Designing a minibinder against ZapA from Rhodobacterales

An arginine stands out on one helix of the cell division protein ZapA from Rhodobacterales, a positive charge just ahead of a greasy run of leucines and methionines. The binder aimed at this target is a 63-residue miniprotein. Every structure and outcome here is a computed view of the interface, and none comes from a laboratory measurement.

The target sequence is: MPEVKIEIGGRSFAVACQEGEEQFLYSAASLLDREAQTLLEQVGRMPEERMLLMAGLMLADKLVGSEERARAERAEASKLVQQIETLKAAPAERVEIPVVPDALRESLAEMAAQAEALADRIEESEES

The starting binder is: GRRRRRRLSRRERREKMKMFVRMFKFFKKMFRERKRNGKSPSPPLLIMFDIFLYDFDDFLRDQ

Predicted complex (target, then binder):
Amino acid sequence: MPEVKIEIGGRSFAVACQEGEEQFLYSAASLLDREAQTLLEQVGRMPEERMLLMAGLMLADKLVGSEERARAERAEASKLVQQIETLKAAPAERVEIPVVPDALRESLAEMAAQAEALADRIEESEES
Amino acid sequence: GRRRRRRLSRRERREKMKMFVRMFKFFKKMFRERKRNGKSPSPPLLIMFDIFLYDFDDFLRDQ
Repeated sequence: MPEVKIEIGGRSFAVACQEGEEQFLYSAASLLDREAQTLLEQVGRMPEERMLLMAGLMLADKLVGSEERARAERAEASKLVQQIETLKAAPAERVEIPVVPDALRESLAEMAAQAEALADRIEESEES
Repeated sequence: GRRRRRRLSRRERREKMKMFVRMFKFFKKMFRERKRNGKSPSPPLLIMFDIFLYDFDDFLRDQ
């Protein structure tokens, strides 16, 4: 099993890693190192064990915040979809010549922009 | 009982106190930012703070 060296907060660690998983390890270490560098920059040197623990918790805190934002965006999108379904079902809007209200057009544009942004983030995380 | 002696020089104690001061400022900033944004502190942030307070209390008992 190959041994890989990673650097976090100016410290080097040797980690046993399965063949073919080295890039995932480097990516994870990079995320942790980003938090560790912020910590060192703002607080200064600290014991290695504490530096790693704090950096991990900083990363966990950012994950929680990211999940909250994603949840809010999904809820907003669902609300807009429901508005669209309500407008499409309205009897007074059923005329021979289709009419798209401005509010619906704007909502669709916002939904498309949000969907594209999400797709771009997913595509970026999936790129080799 | 006999105190286990772990000597920090005057400079080392001062440097460690400065580190603790910077950590207090760091947490103060994180908590204030979340309060201003209408967010409560996350469990990871609270755990970080508890660990920090424990370390600071331990430092004070050593000196």

Each trial is compared with the reference, the best design up to that point. The first reference is the starting binder, which has no reliable predicted position on the target. Substitutions are always in the binder.

Trial 1 changes methionine 23 to phenylalanine in the first helix and isoleucine 51 to valine in the second, neither of which has a known partner. With these substitutions, predicted affinity stays about the same. The variant still has no settled position, so it says little about either side chain, and the reference stands.

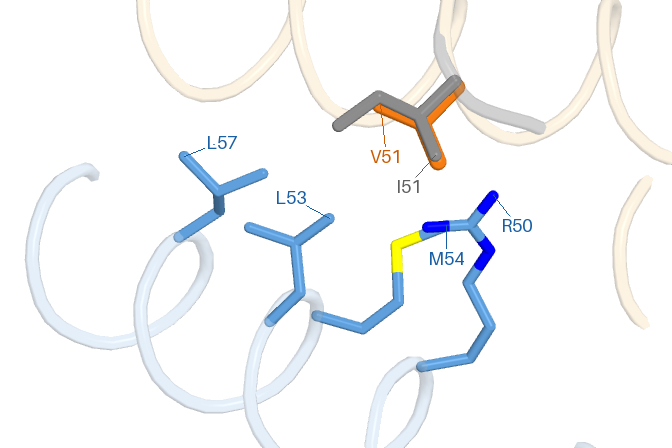
Isoleucine 51 to valine near target Arg50, Leu53, Met54 and Leu57, with the old side chain gray, the new one orange and the target's residues blue. Each close-up shows one of several predicted models, with close polar atoms joined by dashes; only those that persist from model to model count as bonds in the text.

Trial 2 changes lysine 29 to glutamate in the first helix and proline 44 to glutamate in the second, again with no contacts to go on. The pair appears to impair predicted binding and is dropped. One substitution reverses a charge and the other removes a rigid ring, but their effects cannot be separated.

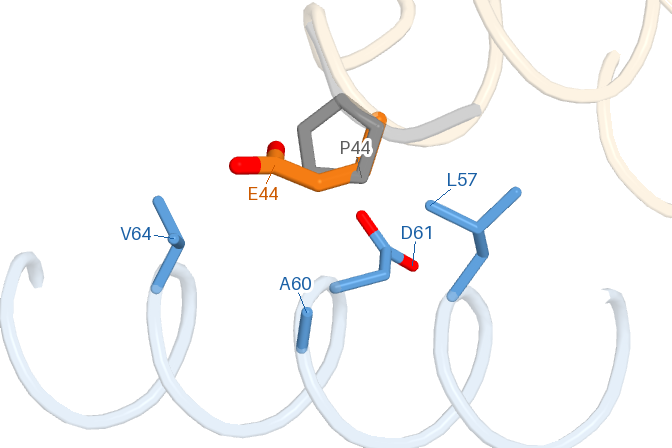
Proline 44 to glutamate, superimposed near target Leu57, Ala60, Asp61 and Val64.

Trial 3 changes aspartate 55 to serine, at a second-helix position with no established contact. Judged against the reference, it confers diminished predicted binding and is set aside. The binder remains unplaced, so it is only an inference that the negative charge is useful.

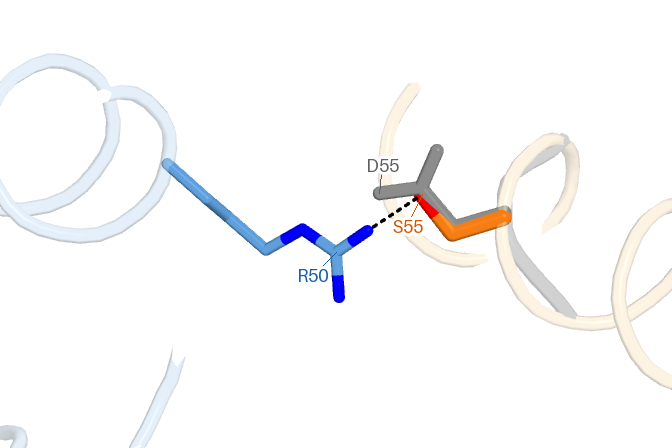
Aspartate 55 to serine, superimposed near target Arg50.

Trial 4 changes lysine 39 to glutamate in the loop between the helices, where no partner is yet defined. The model suggests that this hardly affects recognition of the target, and the reference stays. A charge reversal may count for little while the binder lacks a settled position.

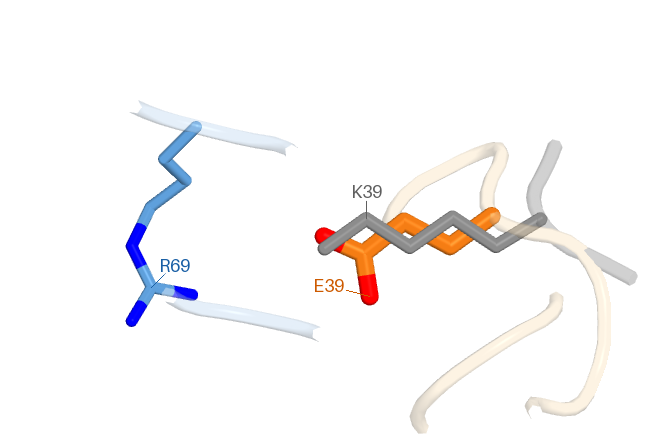
Lysine 39 to glutamate near target Arg69.

Trial 5 changes isoleucine 47 to histidine, at another second-helix position without a known contact. The prediction: a worse binder, which is not kept. No dependable interface emerges, though a polar ring may be a poor replacement for a hydrocarbon side chain here.

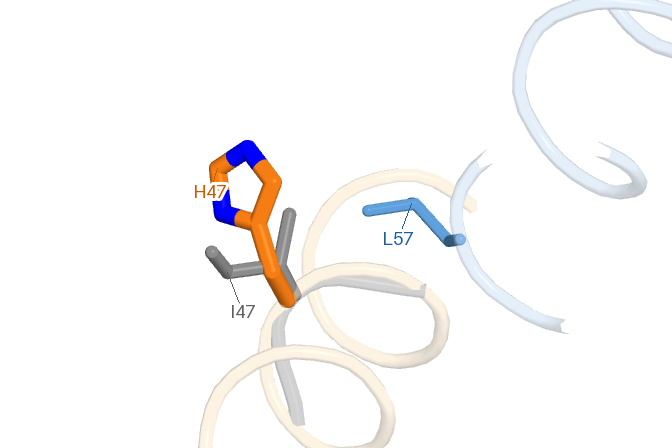
Isoleucine 47 to histidine near target Leu57.

Trial 6 changes its neighbor, methionine 48, to phenylalanine, also without an assigned partner. With this substitution, predicted affinity decreases, and methionine stays. There are no reliable contacts to explain it, but a stiff ring may fit less easily than a flexible chain.

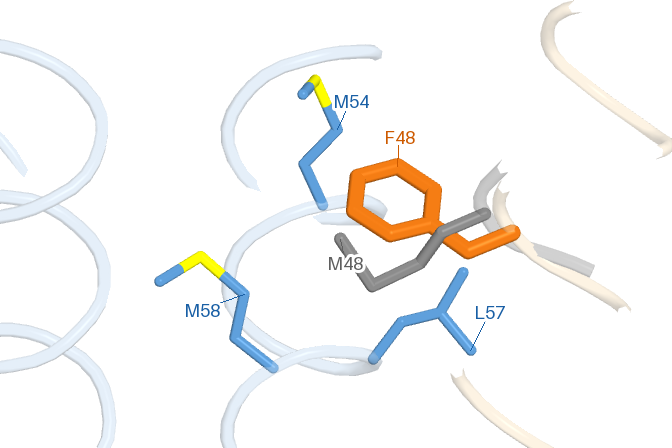
Methionine 48 to phenylalanine near target Met54, Leu57 and Met58.

Trial 7 changes isoleucine 47 to leucine, from the same unplaced reference. This appears to improve predicted binding, and the variant becomes the reference. The binder now takes a well-defined position, with Leu47 against target Leu57. Leucine is as greasy as isoleucine but branches farther from the backbone and suits a helix better. Taken with the histidine result, this suggests that both shape and nonpolar character matter here.

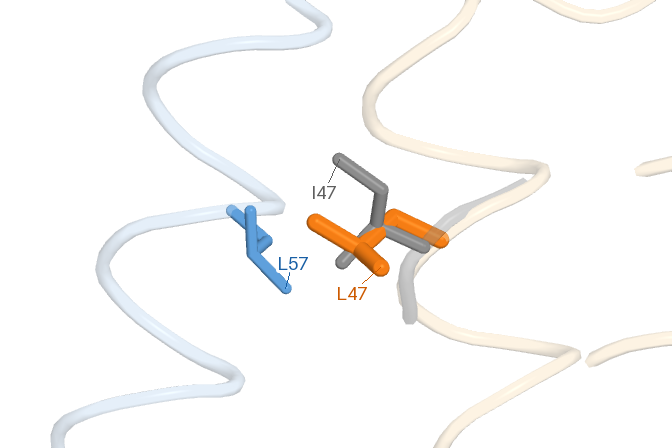
Isoleucine 47 to leucine beside target Leu57.

Trial 8 changes phenylalanine 26 to leucine in the first helix, where the ring rests on target Gln42, Val43 and Met58. Judged against the reference, it confers improved predicted binding and is carried forward. Leu26 only grazes target Leu39, Gln42 and Val43, but other contacts shift. Binder Arg22 meets Gln42, binder Lys39 meets Glu68, and binder Arg34 moves its salt bridge from Asp61 to Glu68. The smaller side chain probably lets the binder seat itself differently.

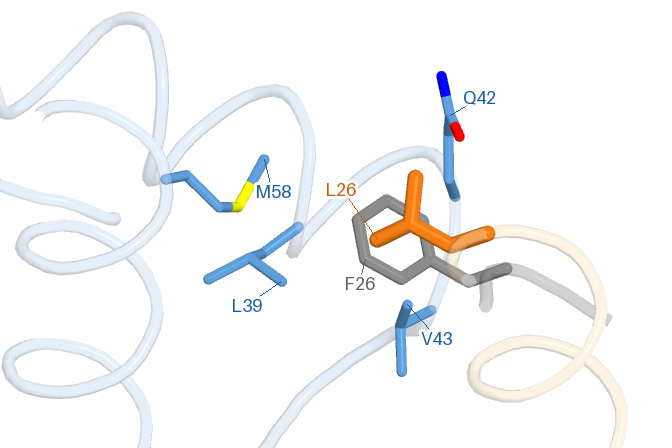
Phenylalanine 26 to leucine among target Leu39, Gln42, Val43 and Met58.

Trial 9 changes leucine 26 to threonine, replacing the side chain that brushes target Leu39, Gln42 and Val43. The model suggests that this severely hinders recognition, and leucine stays. The binder loses its defined position. Threonine is short, polar and less comfortable in a helix, so this position seems to need some nonpolar bulk even though leucine's contact is light.

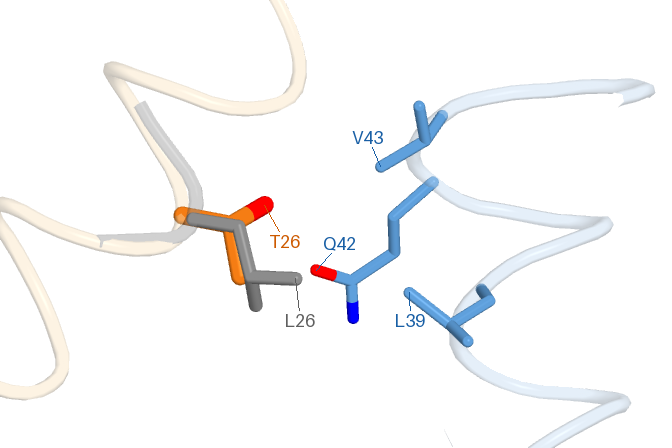
Leucine 26 to threonine, superimposed near target Leu39, Gln42 and Val43.

Trial 10 changes arginine 22 to valine, one turn away, where the arginine lies against target Gln42 and Val43. The prediction: a far worse binder, which is discarded. The variant cannot be placed reliably. Valine has no polar group and branches right beside the backbone, and either feature could be responsible.

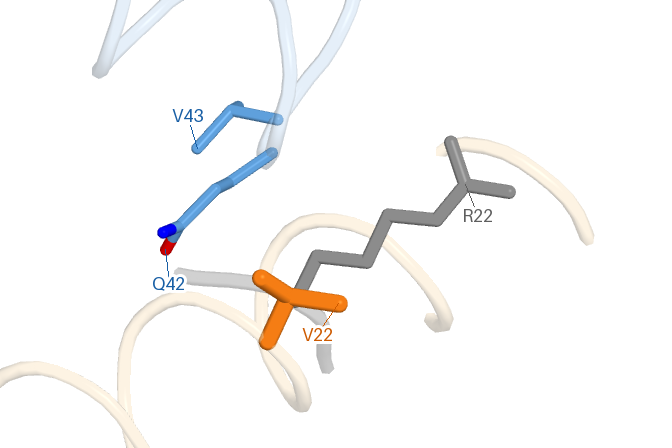
Arginine 22 to valine near target Gln42 and Val43.

Trial 11 changes serine 42 to phenylalanine in the binder's loop, where the serine hydrogen bonds to target Asp61 and touches Val64. With this substitution, predicted affinity falls sharply, and the reference is unchanged. No dependable interface survives. Phenylalanine cannot supply the hydrogen bond, and its ring probably crowds a spot suited to a small residue.

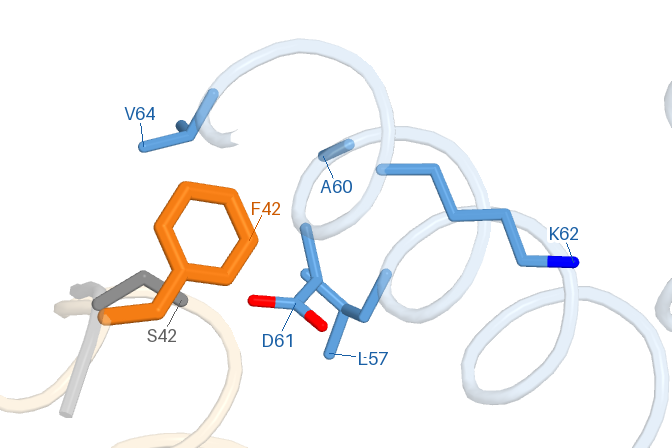
Serine 42 to phenylalanine, superimposed near target Leu57, Ala60, Asp61, Lys62 and Val64.

Trial 12 changes aspartate 55 to glutamate, where the aspartate now forms a salt bridge with target Arg50. This appears to impair predicted binding greatly, so aspartate stays. The binder loses its placement although the charge is preserved. Since serine also fared worse, the position likely needs both the negative charge and aspartate's shorter reach.

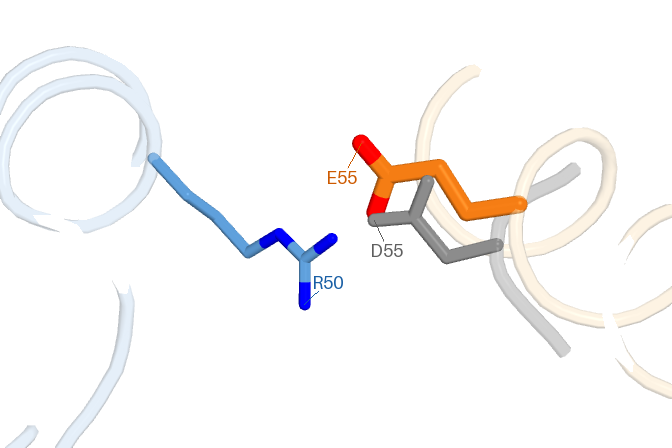
Aspartate 55 to glutamate near target Arg50.

Trial 13 changes lysine 39 to arginine, where the lysine rests against target Glu68. Judged against the reference, it confers diminished predicted binding and is not retained. Arg39 hydrogen bonds to the backbone of target Gly65 but comes close to target Arg69, while binder Arg34 regains its salt bridge with Asp61. Repulsion from Arg69 may outweigh the new bonds.

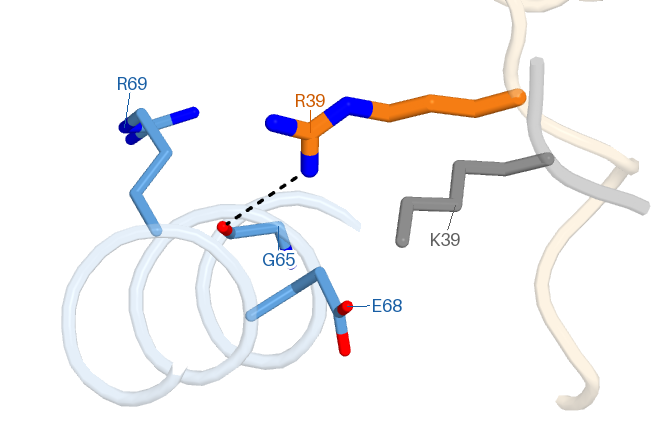
Lysine 39 to arginine near target Gly65, Glu68 and Arg69.

Trial 14 changes methionine 23 to leucine, where the methionine lies on target Val43. The model suggests that this enhances recognition, and the variant becomes the reference. Leu23 keeps the Val43 contact. Binder Met19 now meets target Met46 and binder Phe27 meets Met54, while Arg22 leaves Gln42. The more compact leucine probably lets the first helix settle along more of the target's nonpolar surface.

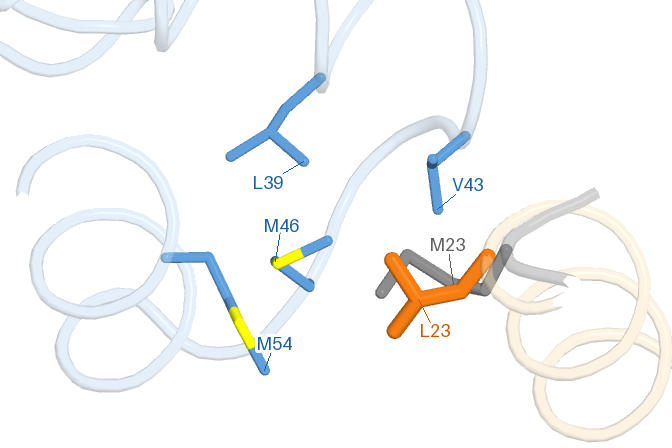
Methionine 23 to leucine among target Leu39, Val43, Met46 and Met54.

Trial 15 changes arginine 22 to asparagine and tyrosine 54 to lysine. The arginine touches target Val43, and the tyrosine, in the second helix, has no persistent partner. The prediction: essentially no change in binding, so the reference stands. Asn22 keeps the Val43 contact, Lys54 finds no lasting one, and binder Leu26 reaches target Met58. Position 22 apparently can do without a long, charged side chain, though the two substitutions could offset each other.

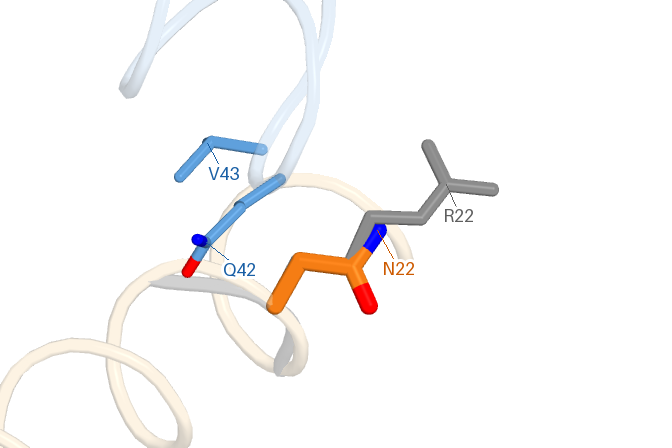
Arginine 22 to asparagine, superimposed near target Gln42 and Val43.

Trial 16 changes lysine 39 to glutamate again, now with the lysine resting on target Glu68. With this substitution, predicted affinity decreases, and lysine stays. Glu39 forms a salt bridge with target Arg69 but sits near the like charge of Glu68. Binder Arg34 bonds to both the side chain and backbone of Asp61, while binder Phe27 loses Met54 and binder Pro44 loses Leu57. Glutamate and arginine each meet a like charge here, which lysine seems to avoid. The neutral result in trial 4 probably reflects the lack of a settled interface to disturb.

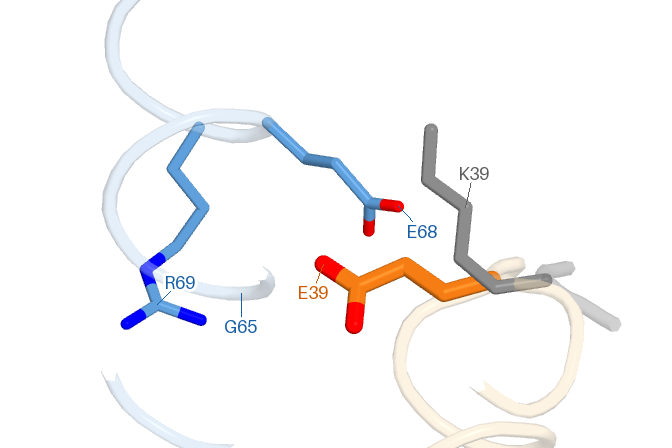
Lysine 39 to glutamate near target Gly65, Glu68 and Arg69.

Trial 17 changes arginine 22 to asparagine and phenylalanine 24 to glutamate, both in the first helix. The arginine touches target Val43, while the phenylalanine has no lasting target contact. The pair appears to improve predicted binding and is kept. Asn22 lies against Val43 and hydrogen bonds to its backbone, and Glu24 has no steady partner. The hydrogen bond may help, as may an acid in a lysine- and arginine-rich helix. Neither substitution was tried alone, and asparagine brought no net gain in trial 15, so neither can take the credit.

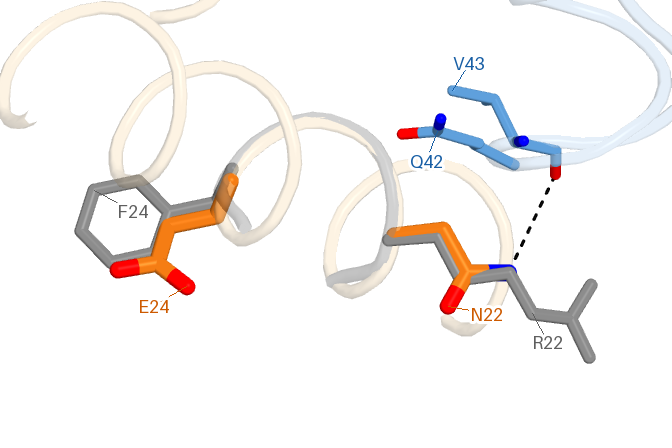
Arginine 22 to asparagine and phenylalanine 24 to glutamate, with target Gln42 and Val43.

The design from trial 17 is the best overall, with a confidently modelled interface and far better predicted binding than the start. It carries Asn22, Leu23, Glu24, Leu26 and Leu47.

Its sequence is: GRRRRRRLSRRERREKMKMFVNLEKLFKKMFRERKRNGKSPSPPLLLMFDIFLYDFDDFLRDQ

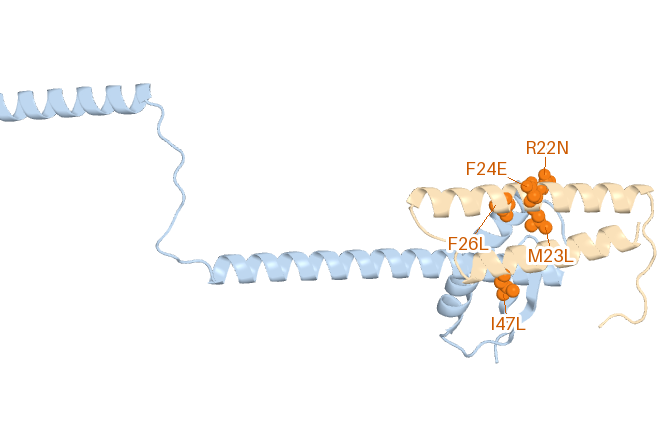
The whole final complex, with the target pale blue, the binder pale orange and the side chains that differ from the start as orange spheres.

On this target, the predictions favor a nonpolar core bordered by closely fitted polar contacts. In the binder's first helix, Leu23 and Leu26 cover target Val43, while Met19 meets Met46 and Phe27 meets Met54. In the second, Pro44, Leu47, Met48 and Ile51 line the target helix from Arg50 to Val64, with Leu47 on Leu57 and Met48 among Met54, Leu57 and Met58. Leucine is preferred at binder positions 23, 26 and 47, and methionine over phenylalanine at 48. Positions 19, 27, 34, 44 and 51 were never varied alone, so their requirements are less certain.

At the borders, the predictions favor aspartate at binder position 55 for target Arg50, a small hydrogen-bonding residue at 42 for Asp61, and lysine at 39 beside Glu68, which also pairs with binder Arg34. Position 22 accepts the polar side chains of asparagine and arginine beside Val43. They disfavor polar residues at 26 and 47, valine at 22, a bulky ring at 42, serine or glutamate at 55, and a side chain at 39 that brings a like charge close to target Glu68 or Arg69.